The target is the bacterial regulatory protein RecX.

Target sequence: MDSDAKPGRKGRPPLGPGELDAMALRYVERYATSEEKLARYLRRKLRERGWDGEDAPPVAALVQRLAGLRYVDDRQFAEARTRSLARRGYGRRRIGQALAADGIAPQLREDAAADLDEMESALALARRRRLGPFAEAESGPEKRRKDLGILLRAGHGMDVARRVANAATVEELEIEA

Starting minibinder: DLYDLDDEEFLARAKEILREHPEYEEAFRQFLEEEPGGISFEELTEEEFYGYFYYFYNNYYFPLQ

A model of the two together, with the target as the first chain:
Amino acid sequence: MDSDAKPGRKGRPPLGPGELDAMALRYVERYATSEEKLARYLRRKLRERGWDGEDAPPVAALVQRLAGLRYVDDRQFAEARTRSLARRGYGRRRIGQALAADGIAPQLREDAAADLDEMESALALARRRRLGPFAEAESGPEKRRKDLGILLRAGHGMDVARRVANAATVEELEIEA
Amino acid sequence: DLYDLDDEEFLARAKEILREHPEYEEAFRQFLEEEPGGISFEELTEEEFYGYFYYFYNNYYFPLQ
Repeated sequence: MDSDAKPGRKGRPPLGPGELDAMALRYVERYATSEEKLARYLRRKLRERGWDGEDAPPVAALVQRLAGLRYVDDRQFAEARTRSLARRGYGRRRIGQALAADGIAPQLREDAAADLDEMESALALARRRRLGPFAEAESGPEKRRKDLGILLRAGHGMDVARRVANAATVEELEIEA
Repeated sequence: DLYDLDDEEFLARAKEILREHPEYEEAFRQFLEEEPGGISFEELTEEEFYGYFYYFYNNYYFPLQ
């Protein structure tokens, strides 16, 4: 006899349709999300808990129902996510990759990028990392090369990245391209 | 942060691509030389290589004639 049997070591019962619905609602009320992120969350919980419904777990139907009720809105998510990442200094390429990983459709990614102020985003990164006009001393060629690489790694376009890395002052950059 | 996923995989893949395709390495070297003063491929730090190759690869150029 295994004397180490402990109270509460029984597995939780498998998820049923009612609990799956409740999980989805709690998730969308608590977290900004995309349809794909919600679906991944639900699939993960189903793998962890199992499923006791008579039919296959209706993840796609549940997600679509919540999207139809506007509890999930991929356009709104993409726009908010783009603003958040841009404020952190990420460029168009990296933001697009993040939205794609979140399951955002290509047209919605393009729409969100259309509102992106790439120079503002690049300057946010430059201020944080002391690049270009934010360097502590006049930048020589080696520093400009390093700064350009940092801006490119963050996903900025070449024209914006060059302008920032080579600028001595922020005022040089306020002229529209 | 959000953009740390698969950095080591990207670098390993980038190096593999350049080893297997001398025409891409030549194109990448020409891309680096377009910056004022020219950028030496051999002098890039790993961080710099990542940034420049990330841009180069995502904006793929036909080999120069």

All structures and binding outcomes here are computational predictions, and none has been measured.

The first step changes the binder's glutamate 35 to asparagine, and the modelled interaction gets much stronger. This loop residue trades a salt bridge with the target's Arg162 for a hydrogen bond to it, a swap that doesn't obviously explain so large a gain. The variant becomes the running best.

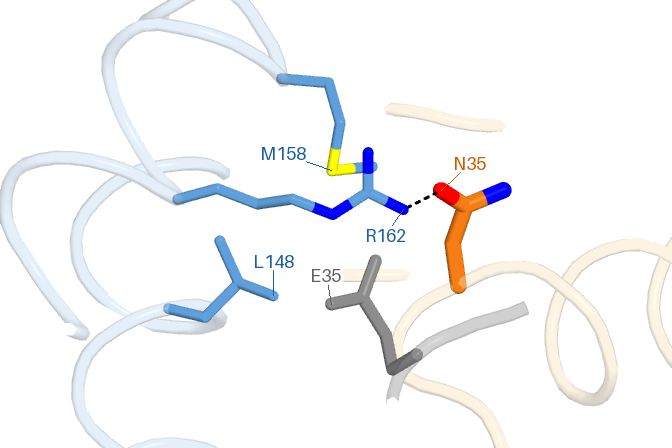
Glutamate 35 to asparagine, with the old side chain in gray, the new one in orange and the target's Leu148, Met158 and Arg162 in blue. Dashes in these pictures mark polar contacts in a single prediction; the text goes by what most predictions agree on, which may be fewer bonds.

Changing tyrosine 50 to histidine leaves predicted affinity about the same. In the binder's third helix, Tyr50 rests against the target's Arg153 and hydrogen-bonds to its Arg94. Histidine keeps only the packing, which suggests the bond adds little. The running best keeps tyrosine.

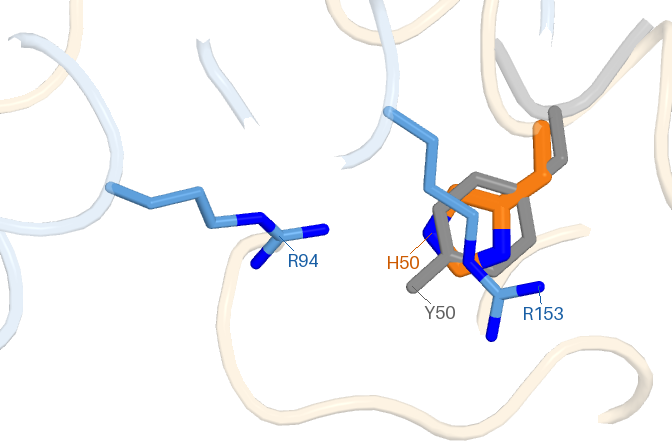
Tyrosine 50 to histidine, beside the target's Arg94 and Arg153.

Next, glutamate 48 to arginine and asparagine 58 to aspartate come out far behind in the prediction. On the third helix, Glu48 pairs with the target's Arg145, while Asn58 contacts the target's Arg93 and Gln97. The variant cannot be placed reliably. Repulsion between arginines is plausible, though either change could be responsible.

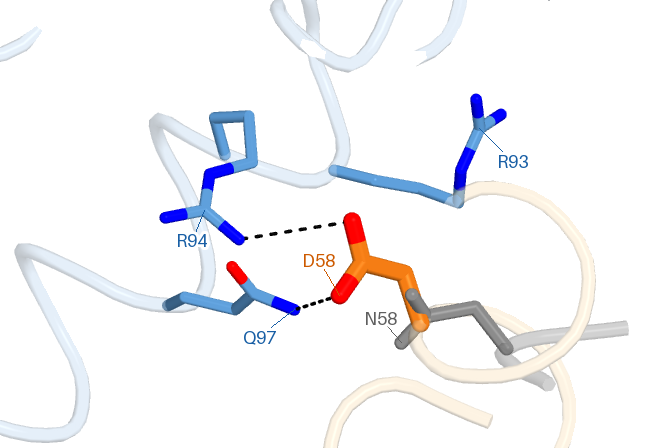
Asparagine 58 to aspartate, with the target's Arg93, Arg94 and Gln97.

Tyrosine 3 to asparagine, together with tyrosine 52 to phenylalanine, is predicted to boost binding. Position 3 touches the target's Gln97 either way. Phe52, in the third helix, gives up a hydrogen bond to the backbone of the target's Arg145 but still packs against Arg145, Leu148 and Leu152, and adds Gly149. The binder's Glu48 also reaches the target's Lys146. A ring without a hydroxyl may suit the leucines better, although neither change is isolated. Both carry forward.

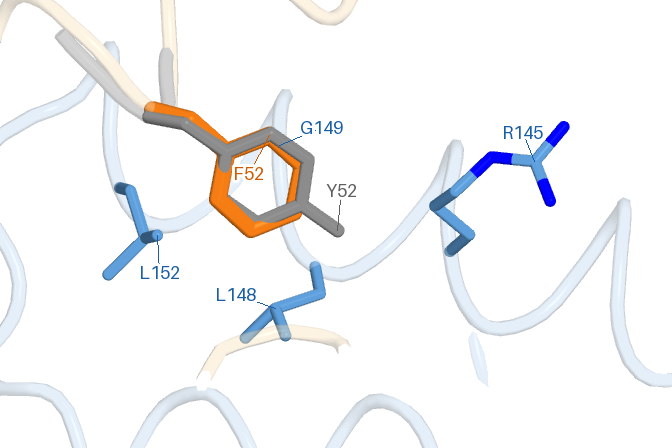
Tyrosine 52 to phenylalanine, among the target's Arg145, Leu148, Gly149 and Leu152.

With asparagine 3 to histidine and phenylalanine 31 to glycine, predicted affinity is much lower. His3 still meets the target's Gln97, but glycine removes the second-helix ring that lies against the target's Met158. The binder's Pro36 shifts onto the target's Leu148 and Met158. Lost hydrophobic packing and a more flexible helix are likely costs.

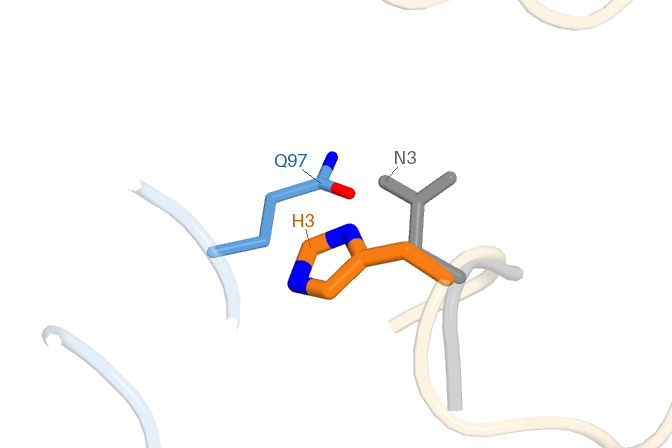
Asparagine 3 to histidine, next to the target's Gln97.

Asparagine 35 to glutamine plus phenylalanine 52 to asparagine is expected to hurt badly. In the running best, Asn35 contacts the target's Met158 and Arg162, and Phe52 covers the target's leucine patch. The variant has no dependable bound structure, perhaps because a small polar amide cannot replace the ring.

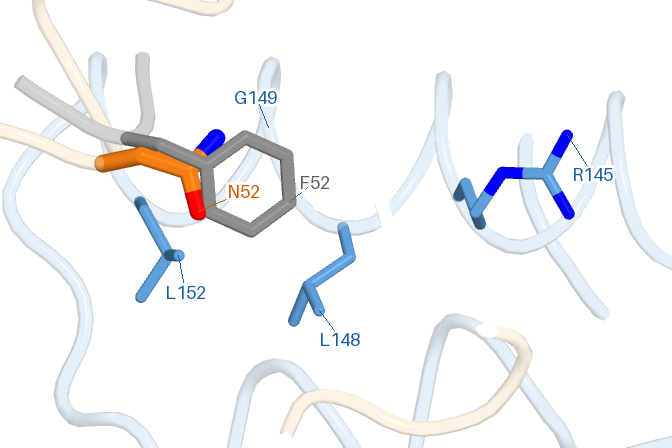
Phenylalanine 52 to asparagine, with the target's Arg145, Leu148, Gly149 and Leu152.

Proline 36 to glycine and phenylalanine 52 to tyrosine make the modelled interaction weaker. Where the loop's Pro36 leans on the target's Arg145, glycine only grazes it. Tyr52 regains its hydrogen bond to that arginine's backbone but stops packing against it, and the binder's Glu48 loses its salt bridge there. The restored bond seems too little compensation.

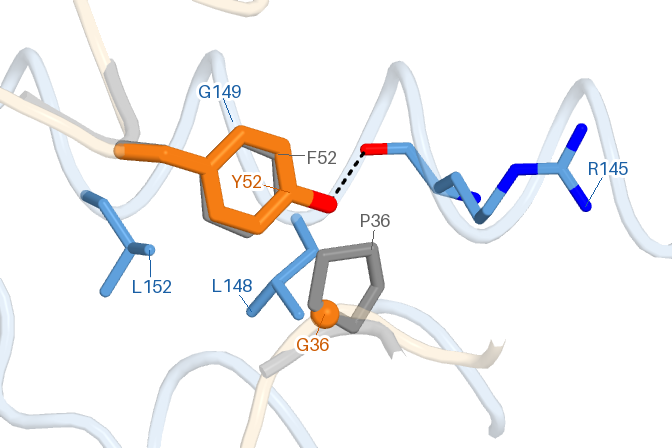
Phenylalanine 52 to tyrosine and proline 36 to glycine, near the target's Arg145, Leu148, Gly149 and Leu152.

On its own, glutamate 48 to lysine is predicted to diminish binding sharply. Glu48 sits against the target's Arg145 and Lys146, forming a salt bridge with the arginine. With lysine, no convincing complex emerges, most likely because a positive charge now faces two others.

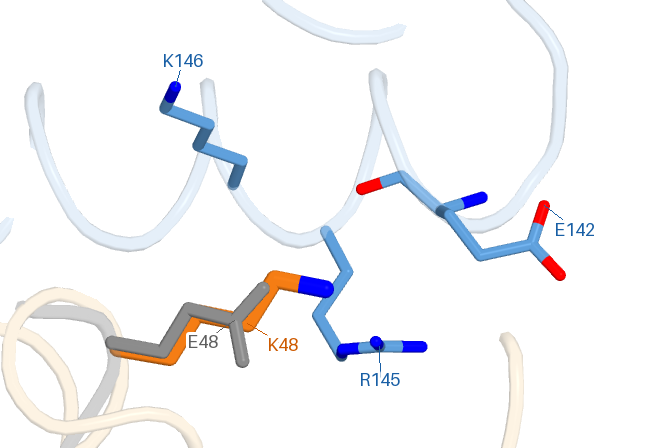
Glutamate 48 to lysine, laid onto the earlier design's pose beside the target's Glu142, Arg145 and Lys146.

Glycine 37 to leucine and proline 63 to glutamine come out ahead in the prediction. Gly37 has no lasting contact, whereas Leu37 settles against the target's Met158, a good hydrophobic match. The loop's other contacts shift: Asn35 releases the target's Met158 and Arg162, Pro36 moves from the target's Arg145 to Arg162, and the binder's Glu43 gains a salt bridge to that Arg145. Position 63 stays off the interface, so leucine is the likelier, unproven, contributor. Both join the running best.

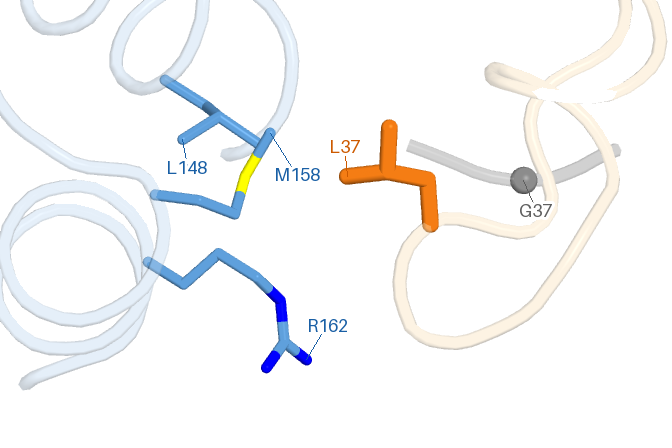
Glycine 37 to leucine, with the target's Leu148, Met158 and Arg162.

The next step, glutamine 30 to arginine with tyrosine 50 to histidine, is roughly a tie in the prediction. Neither side chain at position 30, in the second helix, steadily engages RecX. His50 keeps the packing against the target's Arg153 and adds a hydrogen bond, with no evident payoff. Neither change is kept.

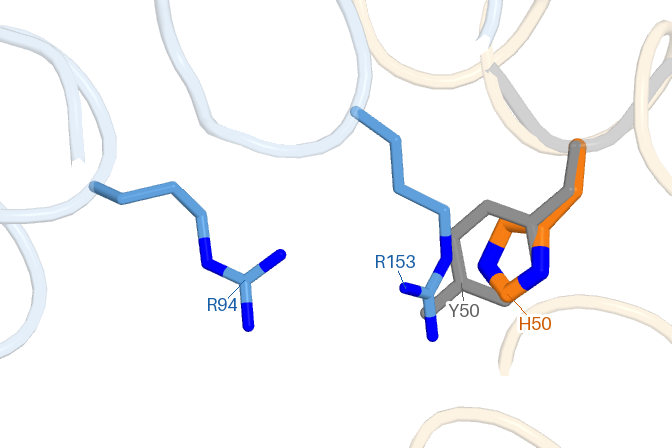
Tyrosine 50 to histidine, near the target's Arg94 and Arg153.

Combining proline 36 to glycine with tyrosine 50 to histidine lowers predicted affinity. His50 stays against the target's Arg153, but Gly36 loses proline's contact with the target's Arg162. The binder's Leu37 and Glu43 also disengage, and new polar contacts from its Asn35 and Glu47 apparently don't make up for it. Proline's rigidity may hold this loop in position.

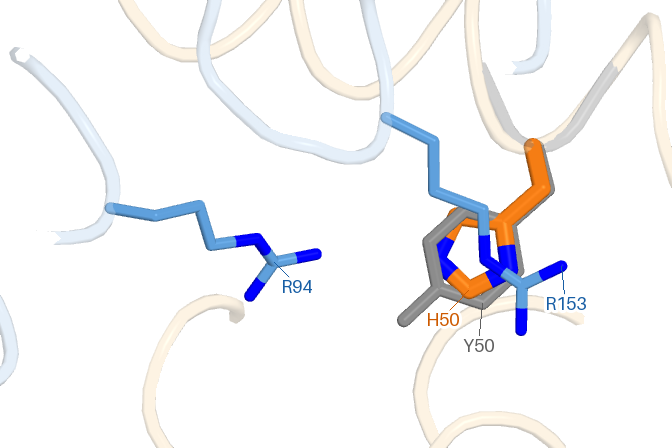
Tyrosine 50 to histidine, shown with the target's Arg94 and Arg153.

After glycine 51 to glutamate and tyrosine 55 to arginine, the modelled interaction gets far weaker. On the third helix, Gly51 skims the target's Gly149, Leu152 and Arg153, and Tyr55 covers the target's Leu152, Gly157 and Met158. The variant's placement is uncertain, but this close, largely nonpolar fit probably has little room for charged side chains.

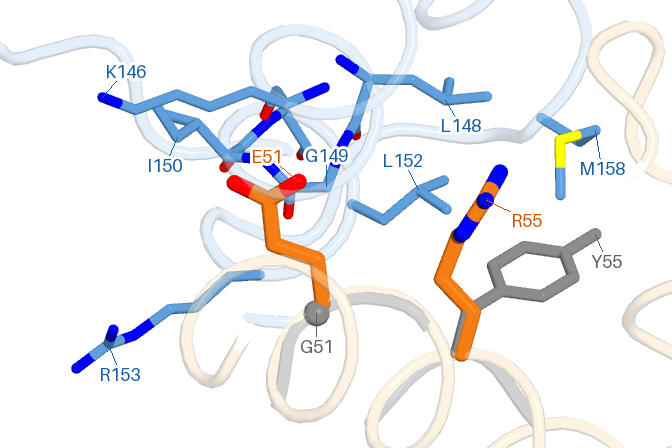
Tyrosine 55 to arginine and glycine 51 to glutamate, laid onto the earlier pose by the target's Gly149, Leu152, Arg153 and Met158.

Threonine 45 to aspartate makes little difference to predicted binding. The loop's Thr45 has no regular partner, while Asp45 forms a salt bridge with the target's Lys146, as the binder's Glu48 now does too. Such pairs may barely repay the cost of shedding water. The running best stands.

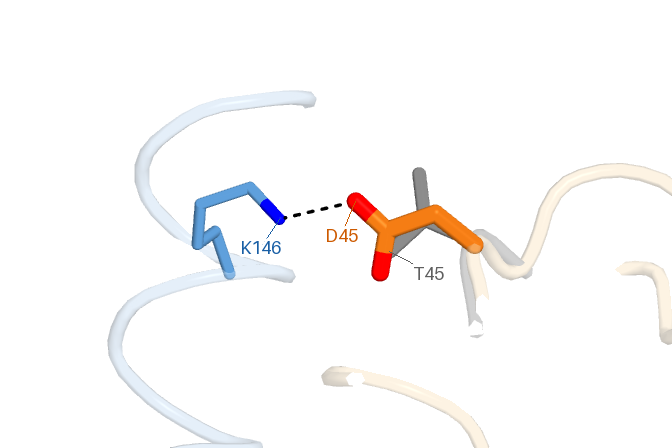
Threonine 45 to aspartate, beside the target's Lys146.

Glutamate 48 to glutamine and asparagine 58 to lysine fall far behind in the prediction. Glutamine lacks the charge that pairs with the target's Arg145, and lysine replaces a hydrogen-bonding amide with a positive charge near the target's Arg93. Either could explain why no reliable complex is found.

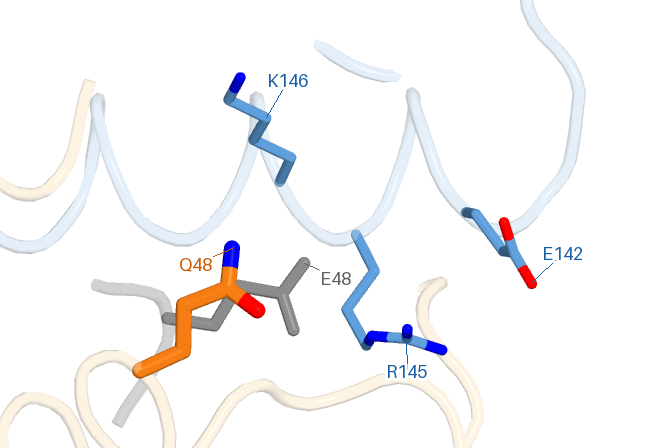
Glutamate 48 to glutamine, laid onto the earlier pose with the target's Glu142, Arg145 and Lys146.

Tried alone on the running best, tyrosine 50 to histidine leaves predicted affinity level and is not adopted. Both rings lie against the target's Arg153, and a new salt bridge from the binder's Glu47 to the target's Arg129 brings no clear gain. This points to Gly36 as the cause of the earlier loss alongside His50.

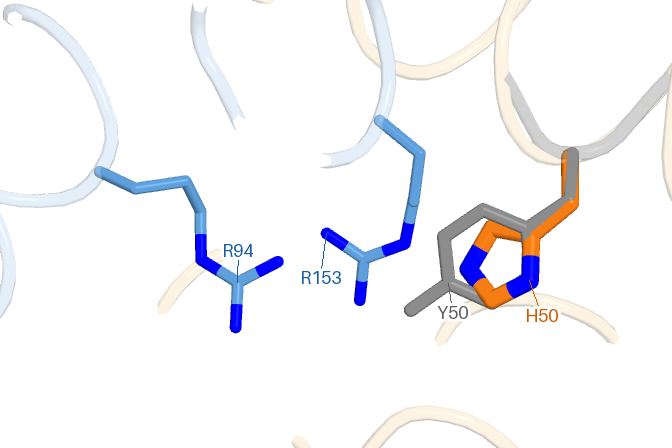
Tyrosine 50 to histidine, alongside the target's Arg94 and Arg153.

Glutamate 43 to tyrosine with glutamate 48 to phenylalanine is expected to hurt greatly. Both glutamates form salt bridges with the target's Arg145, and the variant finds no trustworthy position on RecX. Aromatic rings can stack on arginine, but here they seem a poor substitute for negative charge.

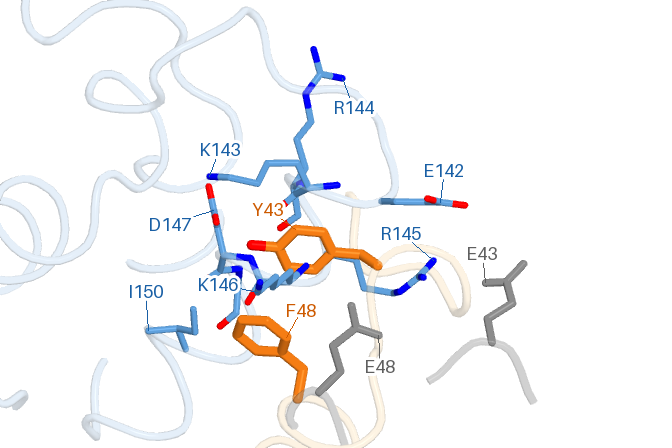
Glutamate 48 to phenylalanine and glutamate 43 to tyrosine, laid onto the earlier pose around the target's Arg144, Arg145 and Lys146.

Phenylalanine 31 to lysine and glutamate 47 to arginine are predicted to diminish binding severely. The first removes the ring against the target's Met158. The second reverses a third-helix charge that brushes the target's Arg129, Lys146, Ile150 and Arg153. With the bound arrangement unresolved, lost packing and repulsion are both plausible causes.

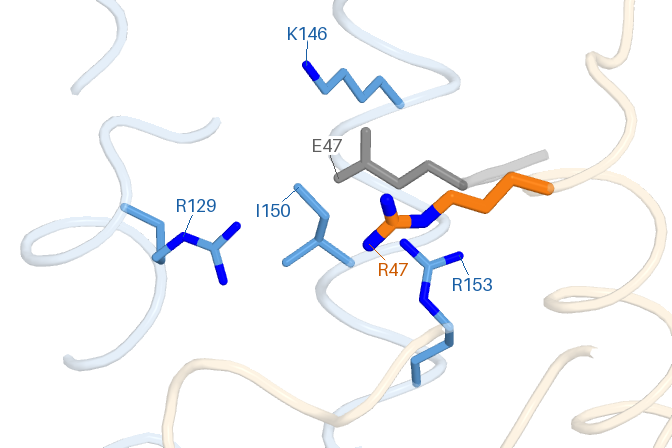
Glutamate 47 to arginine, with the target's Arg129, Lys146, Ile150 and Arg153.

Changing aspartate 7 to proline leaves the modelled interaction about as strong as before. In the first helix, Asp7 forms a salt bridge with the target's Arg153, which proline hardly reaches. The bridge appears dispensable, but the running best is unchanged.

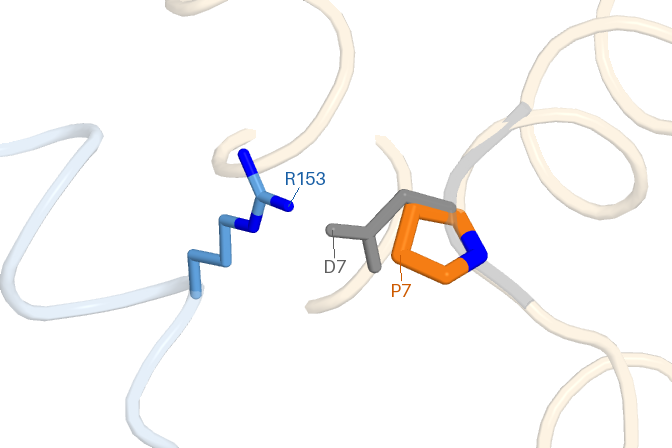
Aspartate 7 to proline, next to the target's Arg153.

The best design overall carries Asn3, Asn35, Leu37, Phe52 and Gln63. It comes out far ahead of the start in the prediction, with a confidently modelled interface.

Final sequence: DLNDLDDEEFLARAKEILREHPEYEEAFRQFLEENPLGISFEELTEEEFYGFFYYFYNNYYFQLQ

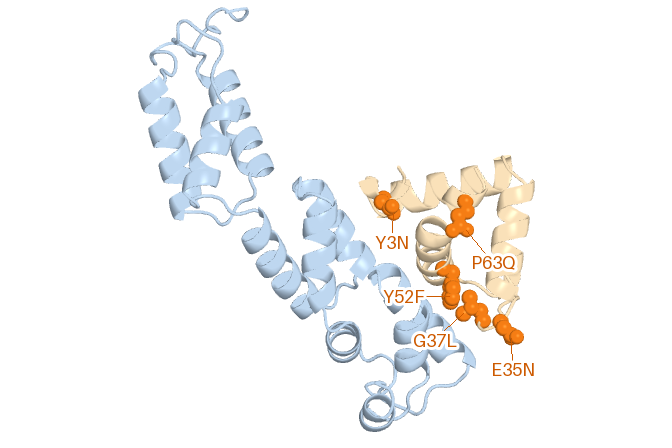
The whole final complex, with the target in pale blue, the binder in pale orange and side chains that differ from the start as orange spheres.

The predictions favor a binder that covers RecX's hydrophobic patch of Leu148, Leu152 and Met158 and offers negative charge to its Arg145. On the binder, that means rings at 31, 52 and 55, leucine at 37, and glutamates at 43 and especially 48, though much of this evidence comes from paired changes. The loop does best with asparagine at 35 and proline at 36, and position 51 probably needs to stay small. The binder's Tyr54, Asn58 and Asn59 supply hydrogen bonds around the target's Arg93, Arg94 and Gln97, but none is tested alone. Position 50 accepts tyrosine or histidine.

Extra salt bridges at the edges bring little predicted benefit. The changes the predictions argue against are removing the negative charge at 48, trading the rings on the hydrophobic patch for small or polar residues, loosening the loop at 36, and adding positive charge where the binder meets RecX's arginines and lysines.